# Reading a nanobody interface with an ankyrin repeat protein

The target was an ankyrin repeat domain-containing protein from the Terrabacteria group.

Target sequence: MNNKKRYPVLHTEEEIIQRLCFLIINKNTAEFEYRLNQGIDPNIKVEGTPILMIASQFSLIDIEDKRAFEIVQLLLRYGANPLETDLTGKNAIDLLLTESEKEEKQLQSLFPSFIPYQKREILSHVI

Starting nanobody, numbered sequentially along the chain: EVQLVESGGGLVQAGGSLRLSCVASGISLGSTIMAWYRQPPGNERDWVATILSSVTKYADSVKGRFTVSRDNAKNTLYLQMNSLEPEDTATYYCWDQRNKIWGQGTLVTVSS

The predicted pose of the binder on its target:
């Protein structure tokens, strides 16, 4: 009664991108962490957009669902650079900046020393 | 200026099909999270489907009947709706998650 592999084997960058997007949309944090732990580049880009920005956009759809936010946290923990830009010159910090209290709480959770009125300047210095 | 314009709505018999279009201007659809929502008469907007790159996800109520696709050359998002039911009657909206922009909506009426 041998256990089979829990997750499909990925052979190409296209397969990796498709799987990560699938995991983000389905909020599958367990497999997402497994993939990062196996050495998938946390700075991979989807059609020119850093995967961290994709995860950040998705986390703002339902702020109360912690699983989407956990994917953002996983990427940061595994070395995603929040200053990497998409083709328009925006980065993940730009996407997370908001006027709403809920979105500000989410930003402060990622960067605990952040003060809301200084959030952009402080976050641009986080390394 | 960023705009989303839905079209293709109309009156259709139960069991029929419709294809909705959402034409975007001022943005590229290729690397953003796009979605379809619908608002039944007298109700709130409900999520229908999401597309990210080539990956799609559907609400349980439309799985197997609705298909989202994207044509990047035309900067257009599509919703193919098959096996329509009276419960699918709603105004359908496309949504751009990155810019937080709605289209104006297109009305779909499914008669029994």
């Amino acid at each position: 009664m041998n256990n089979k592999k829990r997750y499909p084997v990925l052979h190409t960058e296209e397969e990796i991108i498709q799987r990560l997007c699938f995991l983000i949309i389905n909020k599958n944090t367990a497999e997402f962490e497994y993939r990062l732990n196996q050495g998938i580049d946390p700075n991979i880009k989807v059609e020119g957009t850093p995967i961290l920005m994709i995860a950040s956009q998705f986390s703002l759809i339902d702020i109360e669902d912690k699983r989407a936010f956990e994917i953002v946290q996983l990427l940061l923990r595994y070395g995603a650079n929040p200053l990497e830009t998409d083709l328009t010159g925006k980065n993940a910090i730009d996407l997370l900046l908001t006027e709403s209290e809920k979105e500000e709480k989410q930003l402060q959770s990622l960067f605990p020393s952040f003060i809301p009125y200084q959030k952009r300047e402080i976050l641009s210095h986080v390394i | 200026e960023v705009q989303l314009v839905e079209s293709g709505g109309g009156l259709v018999q139960a069991g029929g099909s419709l294809r909705l279009s959402c034409v975007a201007s001022g943005i590229s659809l290729g690397s953003t999270i796009m979605a379809w929502y619908r608002q039944p008469p007298g109700n709130e907007r409900d999520w229908v489907a999401t597309i990210l790159s080539s990956v799609t996800k559907y609400a349980d109520s439309v799985k197997g009947r609705f298909t989202v696709s994207r044509d990047n050359a035309k900067n257009t998002l599509y919703l193919q709706m098959n096996s329509l039911e009276p419960e699918d009657t709603a105004t359908y909206y496309c949504w751009d998650q990155r810019n937080k922009i709605w289209g104006q909506g297109t009305l779909v009426t499914v008669s029994s």

All structures and outcomes below are a model's predictions and remain unverified by experiment.

## CDR2 and neighboring CDR1

The first mutant was L52I+V55G. Binder L52 had packed against target C21, I25 and I54, and binder V55 against target Q18, C21, F22 and I25. The pair greatly underperformed the starting design in silico. No reliable pose emerged; reshaping one hydrophobic side chain while removing another probably spoiled the fit.

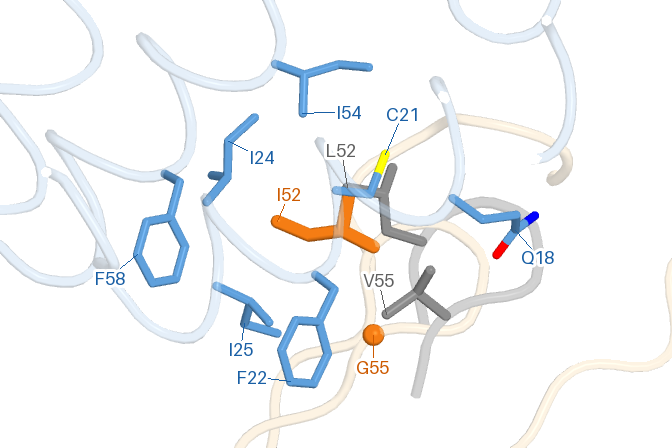
L52I+V55G near target C21, F22, I25 and I54, with old side chains gray, new ones orange and target residues blue. Here and below, any dashes link polar atoms that lie close in one sampled model; a bond that most other predictions lack is treated as absent in the text.

T50I replaced a binder threonine that only grazed target I25. The modelled interface deteriorated sharply. Isoleucine merely brushed target F58, and although binder I33 gained target I61, binder Q97 and R98 lost contacts with target Q57. The extra bulk may have displaced CDR3.

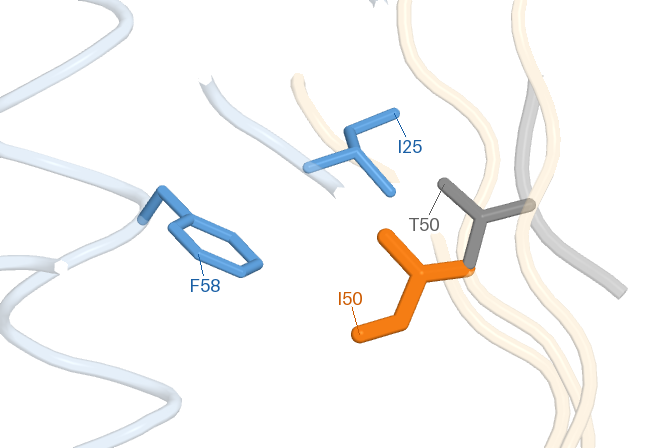
T50I beside target I25 and F58.

V55Y put an aromatic ring where valine had nestled among target Q18, C21, F22 and I25. The calculation strongly disfavored it. The binder could not be placed confidently, suggesting that tyrosine was too large for this helical surface.

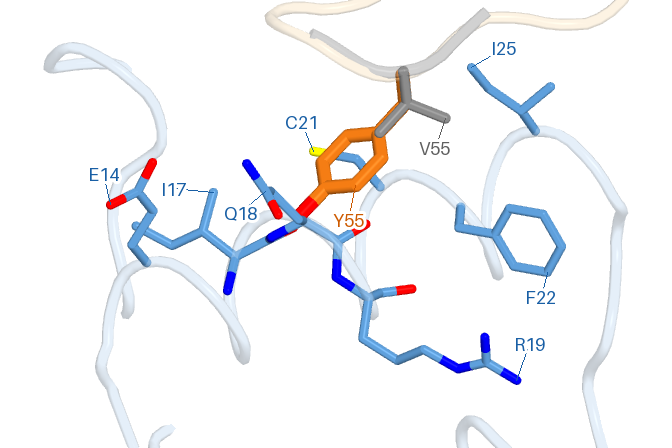
V55Y laid onto the earlier pose, with target Q18, C21, F22 and I25.

In I33M+S53G, the original isoleucine had rested on target Q57 and F58, and the serine had hydrogen-bonded to target E47. Together the substitutions were predicted to be highly deleterious. No dependable pose remained to show whether altered packing, added flexibility or both were responsible.

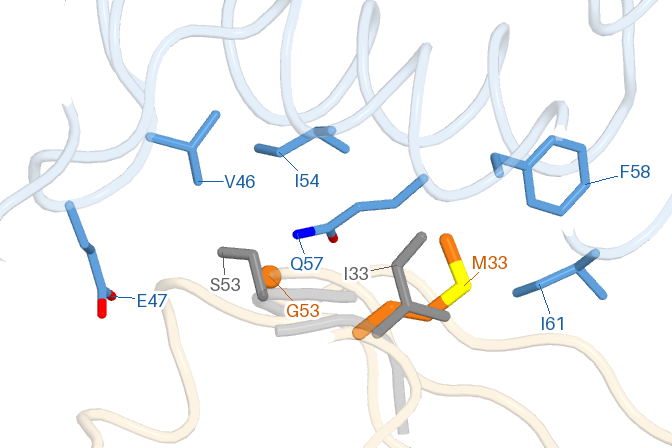
I33M+S53G with target E47, Q57 and F58.

T32L+K57V changed a threonine at the fringe of target Q57 and a lysine that lay against target I25 and hydrogen-bonded to its backbone. This mutant underperformed badly in silico. The binder adopted a different pose, with its valine on target C21 and its leucine lacking a steady partner. The lysine may have helped set the orientation, though the pair did not isolate it.

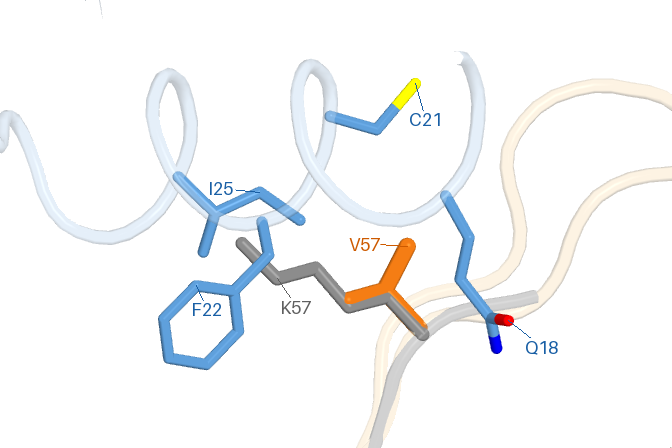
K57V with target C21 and I25, the old binder laid onto the new pose.

## The flanks of CDR3 and CDR2

K100R exchanged a CDR3 lysine that had no lasting target contact. It was predicted to be beneficial, and the mutant replaced the starting sequence as the working design. Arginine packed against target E99 and formed a salt bridge with it, while binder S53 lost its hydrogen bond to target E47. The broad guanidinium group probably reached this acidic edge more readily.

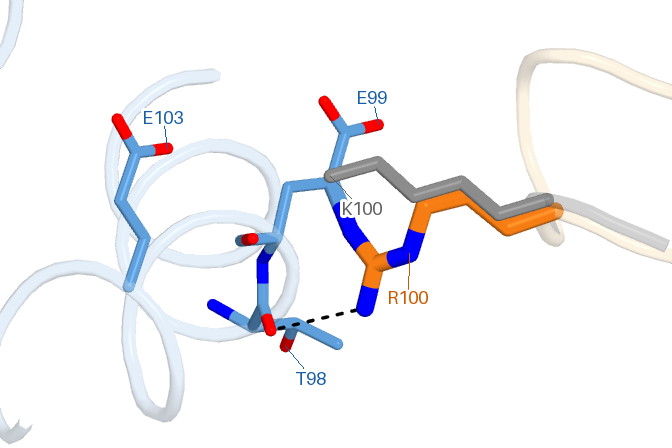
K100R near target T98, E99 and E103.

L52F+R100N altered both that arginine, paired with target E99, and the leucine seated on target C21, I25 and I54. Binding was predicted to weaken greatly. There was no trustworthy pose to inspect, but crowding by the ring and loss of charge were both plausible causes.

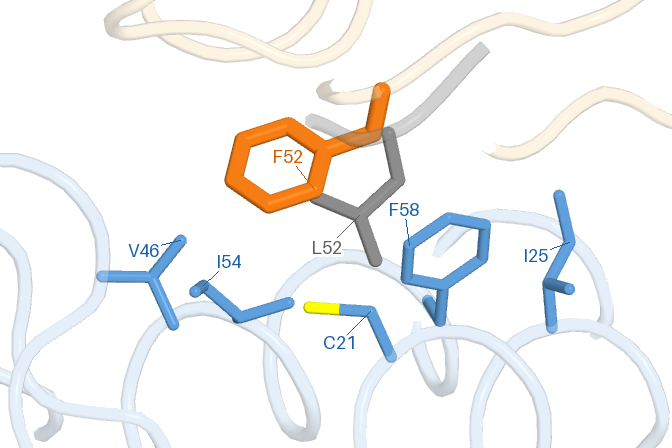
L52F among target C21, I25, V46, I54 and F58.

S54K lengthened a CDR2 serine that had hydrogen-bonded to target Q18. The modelled interface improved, and S54K joined K100R in the working design. Lysine formed a salt bridge with target E14 and held target Q18 through packing and a backbone hydrogen bond. Binder S53 gained a hydrogen bond to target Q18, as did the backbone of binder I33 to target Q57. These gains apparently outweighed binder R100 leaving target E99.

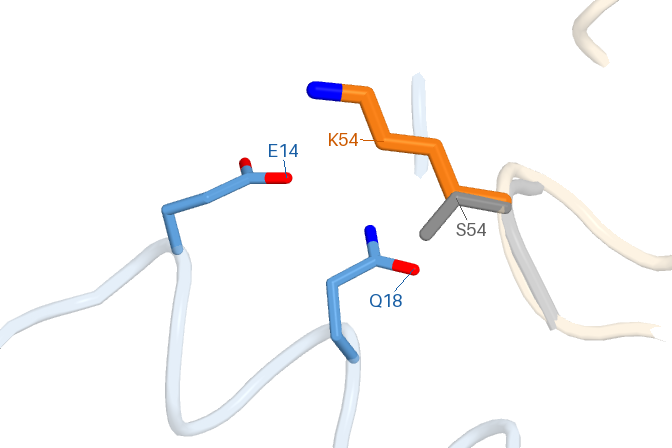
S54K beside target E14 and Q18.

K57L replaced the binder lysine that still leaned on target I25. It was heavily disfavored by the calculation. The pose changed, placing leucine on target Q18 and C21. As with valine earlier, a purely hydrophobic residue here seemed to encourage a different docking arrangement.

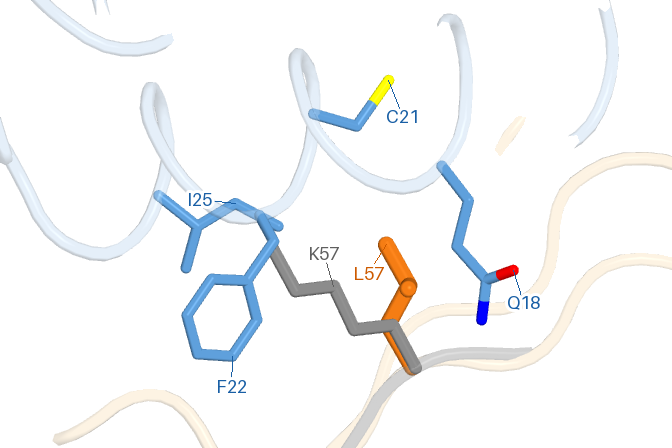
K57L with target Q18, C21 and I25, the old binder laid onto the new pose.

## CDR3 and the hydrophobic patch

R100I removed an arginine that now only skimmed target L60, T98 and E103. The mutant underperformed the working design in silico by a wide margin. Isoleucine scarcely reached target E103 and L107, and binder I33 traded its backbone hydrogen bond to target Q57 for packing on target I54. Positive charge may have mattered near these glutamates even without a steady salt bridge.

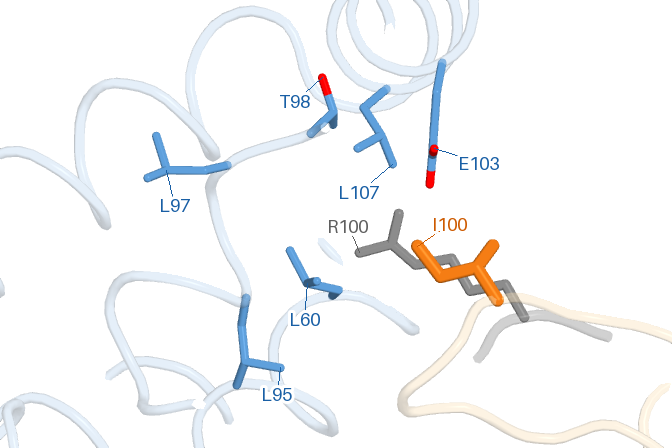
R100I near target L60, T98, E103 and L107.

R98T shortened an arginine that had packed against target Q57, formed a salt bridge with target D86 and hydrogen-bonded to target T88. This was predicted to weaken binding. Threonine packed against and hydrogen-bonded to target Q57, while binder I33 lost its backbone bond there. The short side chain presumably suffered from being unable to reach target D86 and T88.

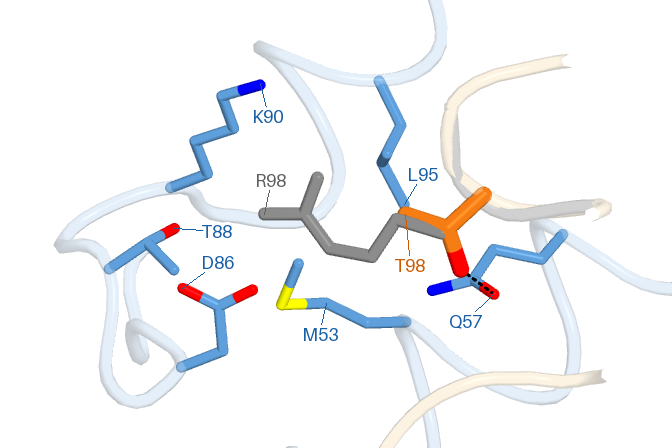
R98T with target Q57, D86 and T88.

L52F then appeared alone, replacing the leucine that contacted target C21, I25 and I54. The calculation strongly disfavored this mutant. The ring reached target V46 but left target I25, and binder I33 and K54 lost their backbone hydrogen bonds. Binder K57, R98 and W102 gained contacts, yet these apparently could not offset a poorer fit at the central patch.

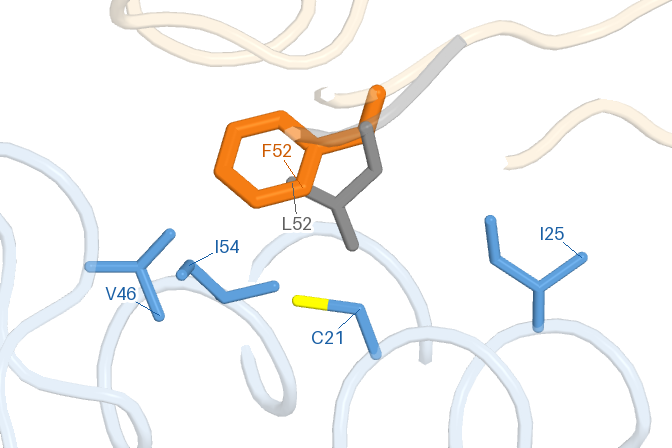
L52F with target C21, I25, V46 and I54.

Q97R changed a glutamine that had hydrogen-bonded to the backbone of target Q57 and lain against target Q57 and I61. The modelled interface deteriorated. Arginine kept those contacts, adding packing on target L60 and a salt bridge with target E99, and binder W95 met target I61. Binder I33 and K54 lost backbone hydrogen bonds, however, so the local gains may have strained the other loops.

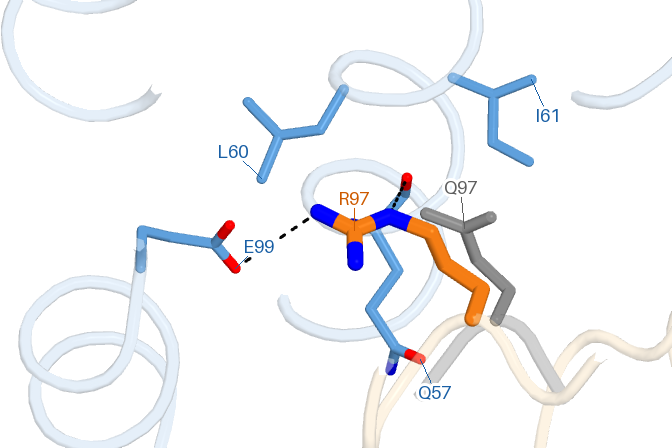
Q97R with target Q57, L60, I61 and E99.

R98Y substituted tyrosine for the arginine spanning target Q57, D86 and T88. It was predicted to be neutral and was not carried forward. Tyrosine hydrogen-bonded to target D86 and T88 and lay against target Q57, K90 and L95, although binder I33 again lost its backbone bond. Set beside R98T, this suggested that reach and hydrogen bonding mattered more here than charge.

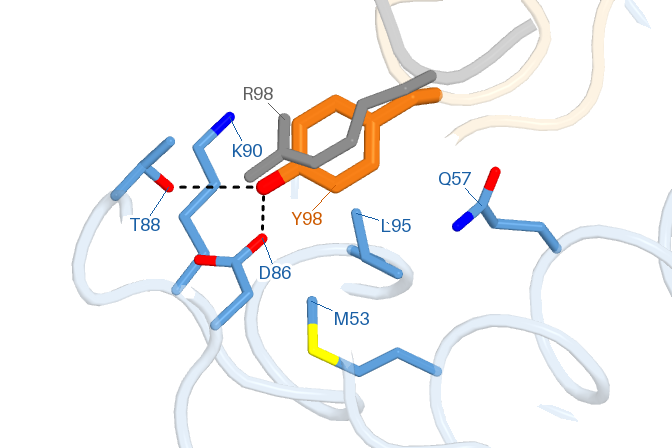
R98Y with target Q57, D86, T88, K90 and L95.

## The polar rim at CDR2 and CDR1

K54L replaced the binder lysine engaging target E14 and Q18. Predicted binding weakened markedly. Leucine still rested on target Q18, but the salt bridge and backbone hydrogen bond were gone, implying that packing alone was insufficient.

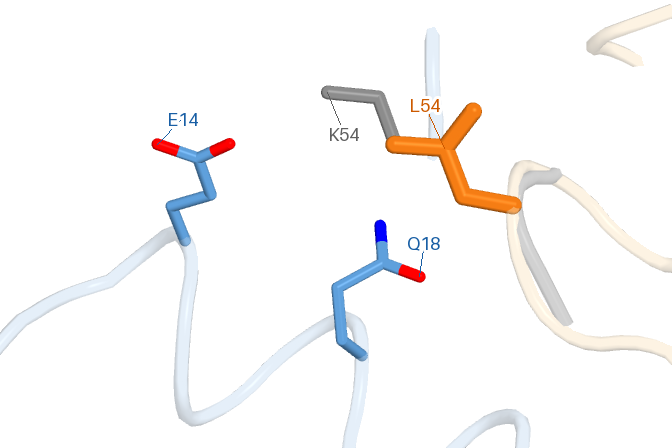
K54L beside target E14 and Q18.

K54P exchanged the same lysine, with its bonds to target E14 and Q18, for proline. The substitution was predicted to be severely deleterious. No convincing pose was found. Proline lacks both the charge and a backbone NH, and its ring may also have distorted CDR2.

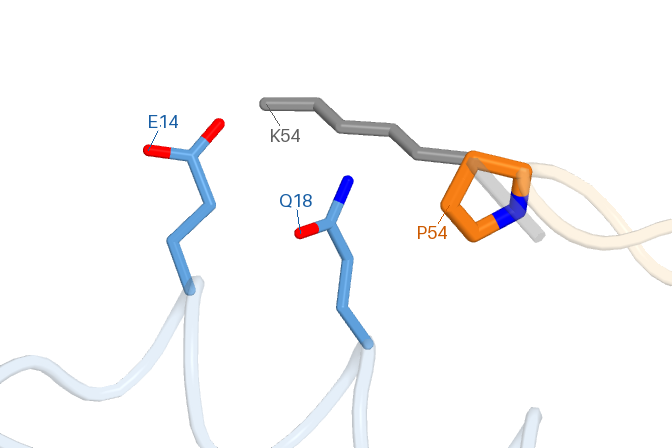
K54P beside target E14 and Q18.

S31G+M34V altered CDR1, where serine had lightly brushed target E47, T49, I54 and Q57 and methionine had made no steady target contact. The mutant outperformed the working design in silico, and both substitutions were kept. The glycine backbone hydrogen-bonded to target E47 and T49, valine stayed off the target, and binder R98 lost its bond to target T88. Glycine may have allowed a closer approach, though valine could have contributed from within the fold.

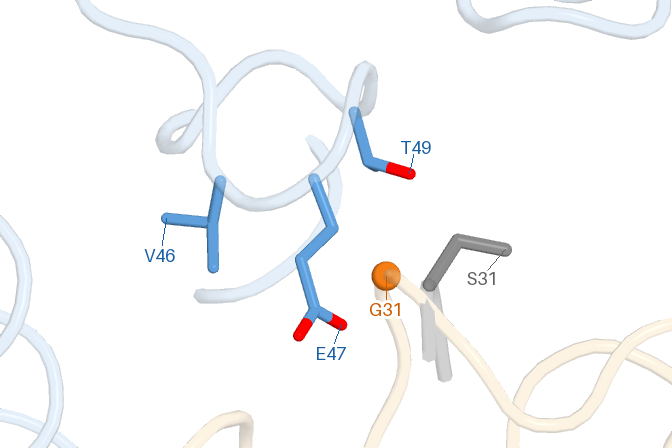
S31G near target V46, E47 and T49.

G31N put a side chain on the glycine whose backbone bonded to target E47 and T49. A large deterioration of the modelled interface followed. Asparagine made only glancing contact with target E47, T49 and L87, although binder S53 and R98 regained hydrogen bonds to target E47 and T88, respectively. The side chain probably held CDR1 away from the target loop.

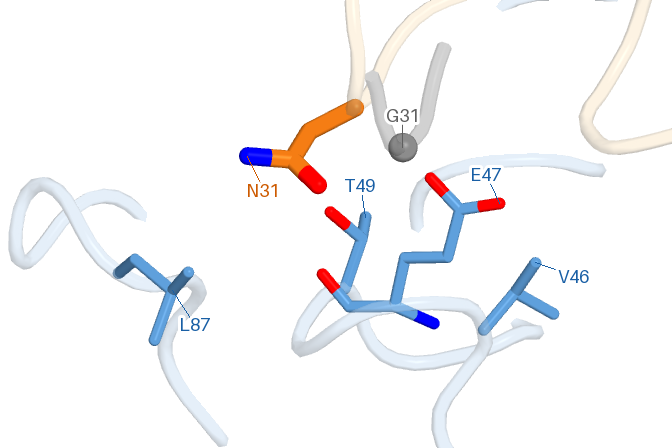
G31N near target E47, T49 and L87.

K57Q replaced the binder lysine, by then lying across target I25 and N26. The calculation disfavored it. Glutamine retained only target I25, and binder V55 lost its packing on target Q18. Lysine's length and charged tip may have helped keep CDR2 seated.

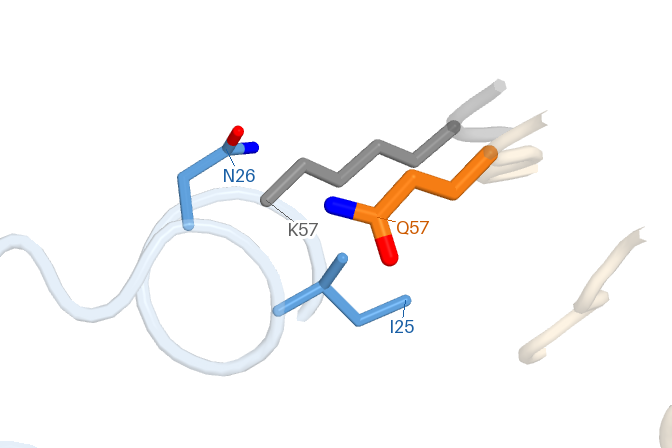
K57Q beside target I25 and N26.

## The interface as a whole

The best design carried S31G+M34V+S54K+K100R. It far outperformed the starting nanobody in silico, and its interface was modelled with confidence.

Final sequence: EVQLVESGGGLVQAGGSLRLSCVASGISLGGTIVAWYRQPPGNERDWVATILSKVTKYADSVKGRFTVSRDNAKNTLYLQMNSLEPEDTATYYCWDQRNRIWGQGTLVTVSS

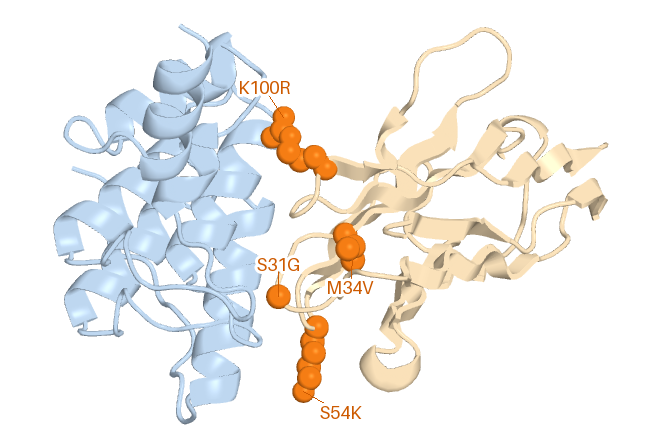
The final complex, with the target pale blue, the binder pale orange and side chains that differ from the start as orange spheres.

The predictions favored medium-sized aliphatic residues at the center: binder L52 and V55 on the patch formed by target C21, F22, I25 and I54, with binder I33 on target F58. Around them, they favored lysine at binder position 54 for target E14 and Q18, lysine at 57 for target I25 and N26, and arginine at 100, which finally paired with target E103. Glycine at binder position 31 suited backbone bonding to target E47 and T49, while the unchanged framework R70 supplied a salt bridge to target E47. In CDR3, glutamine was preferred to arginine at 97, and position 98 accepted a long hydrogen-bond donor, either arginine or tyrosine.

The calculations argued against aromatic rings at binder positions 52 and 55, extra bulk at 31 and 50, a short side chain at 98, and loss of positive charge at 54, 57 or 100.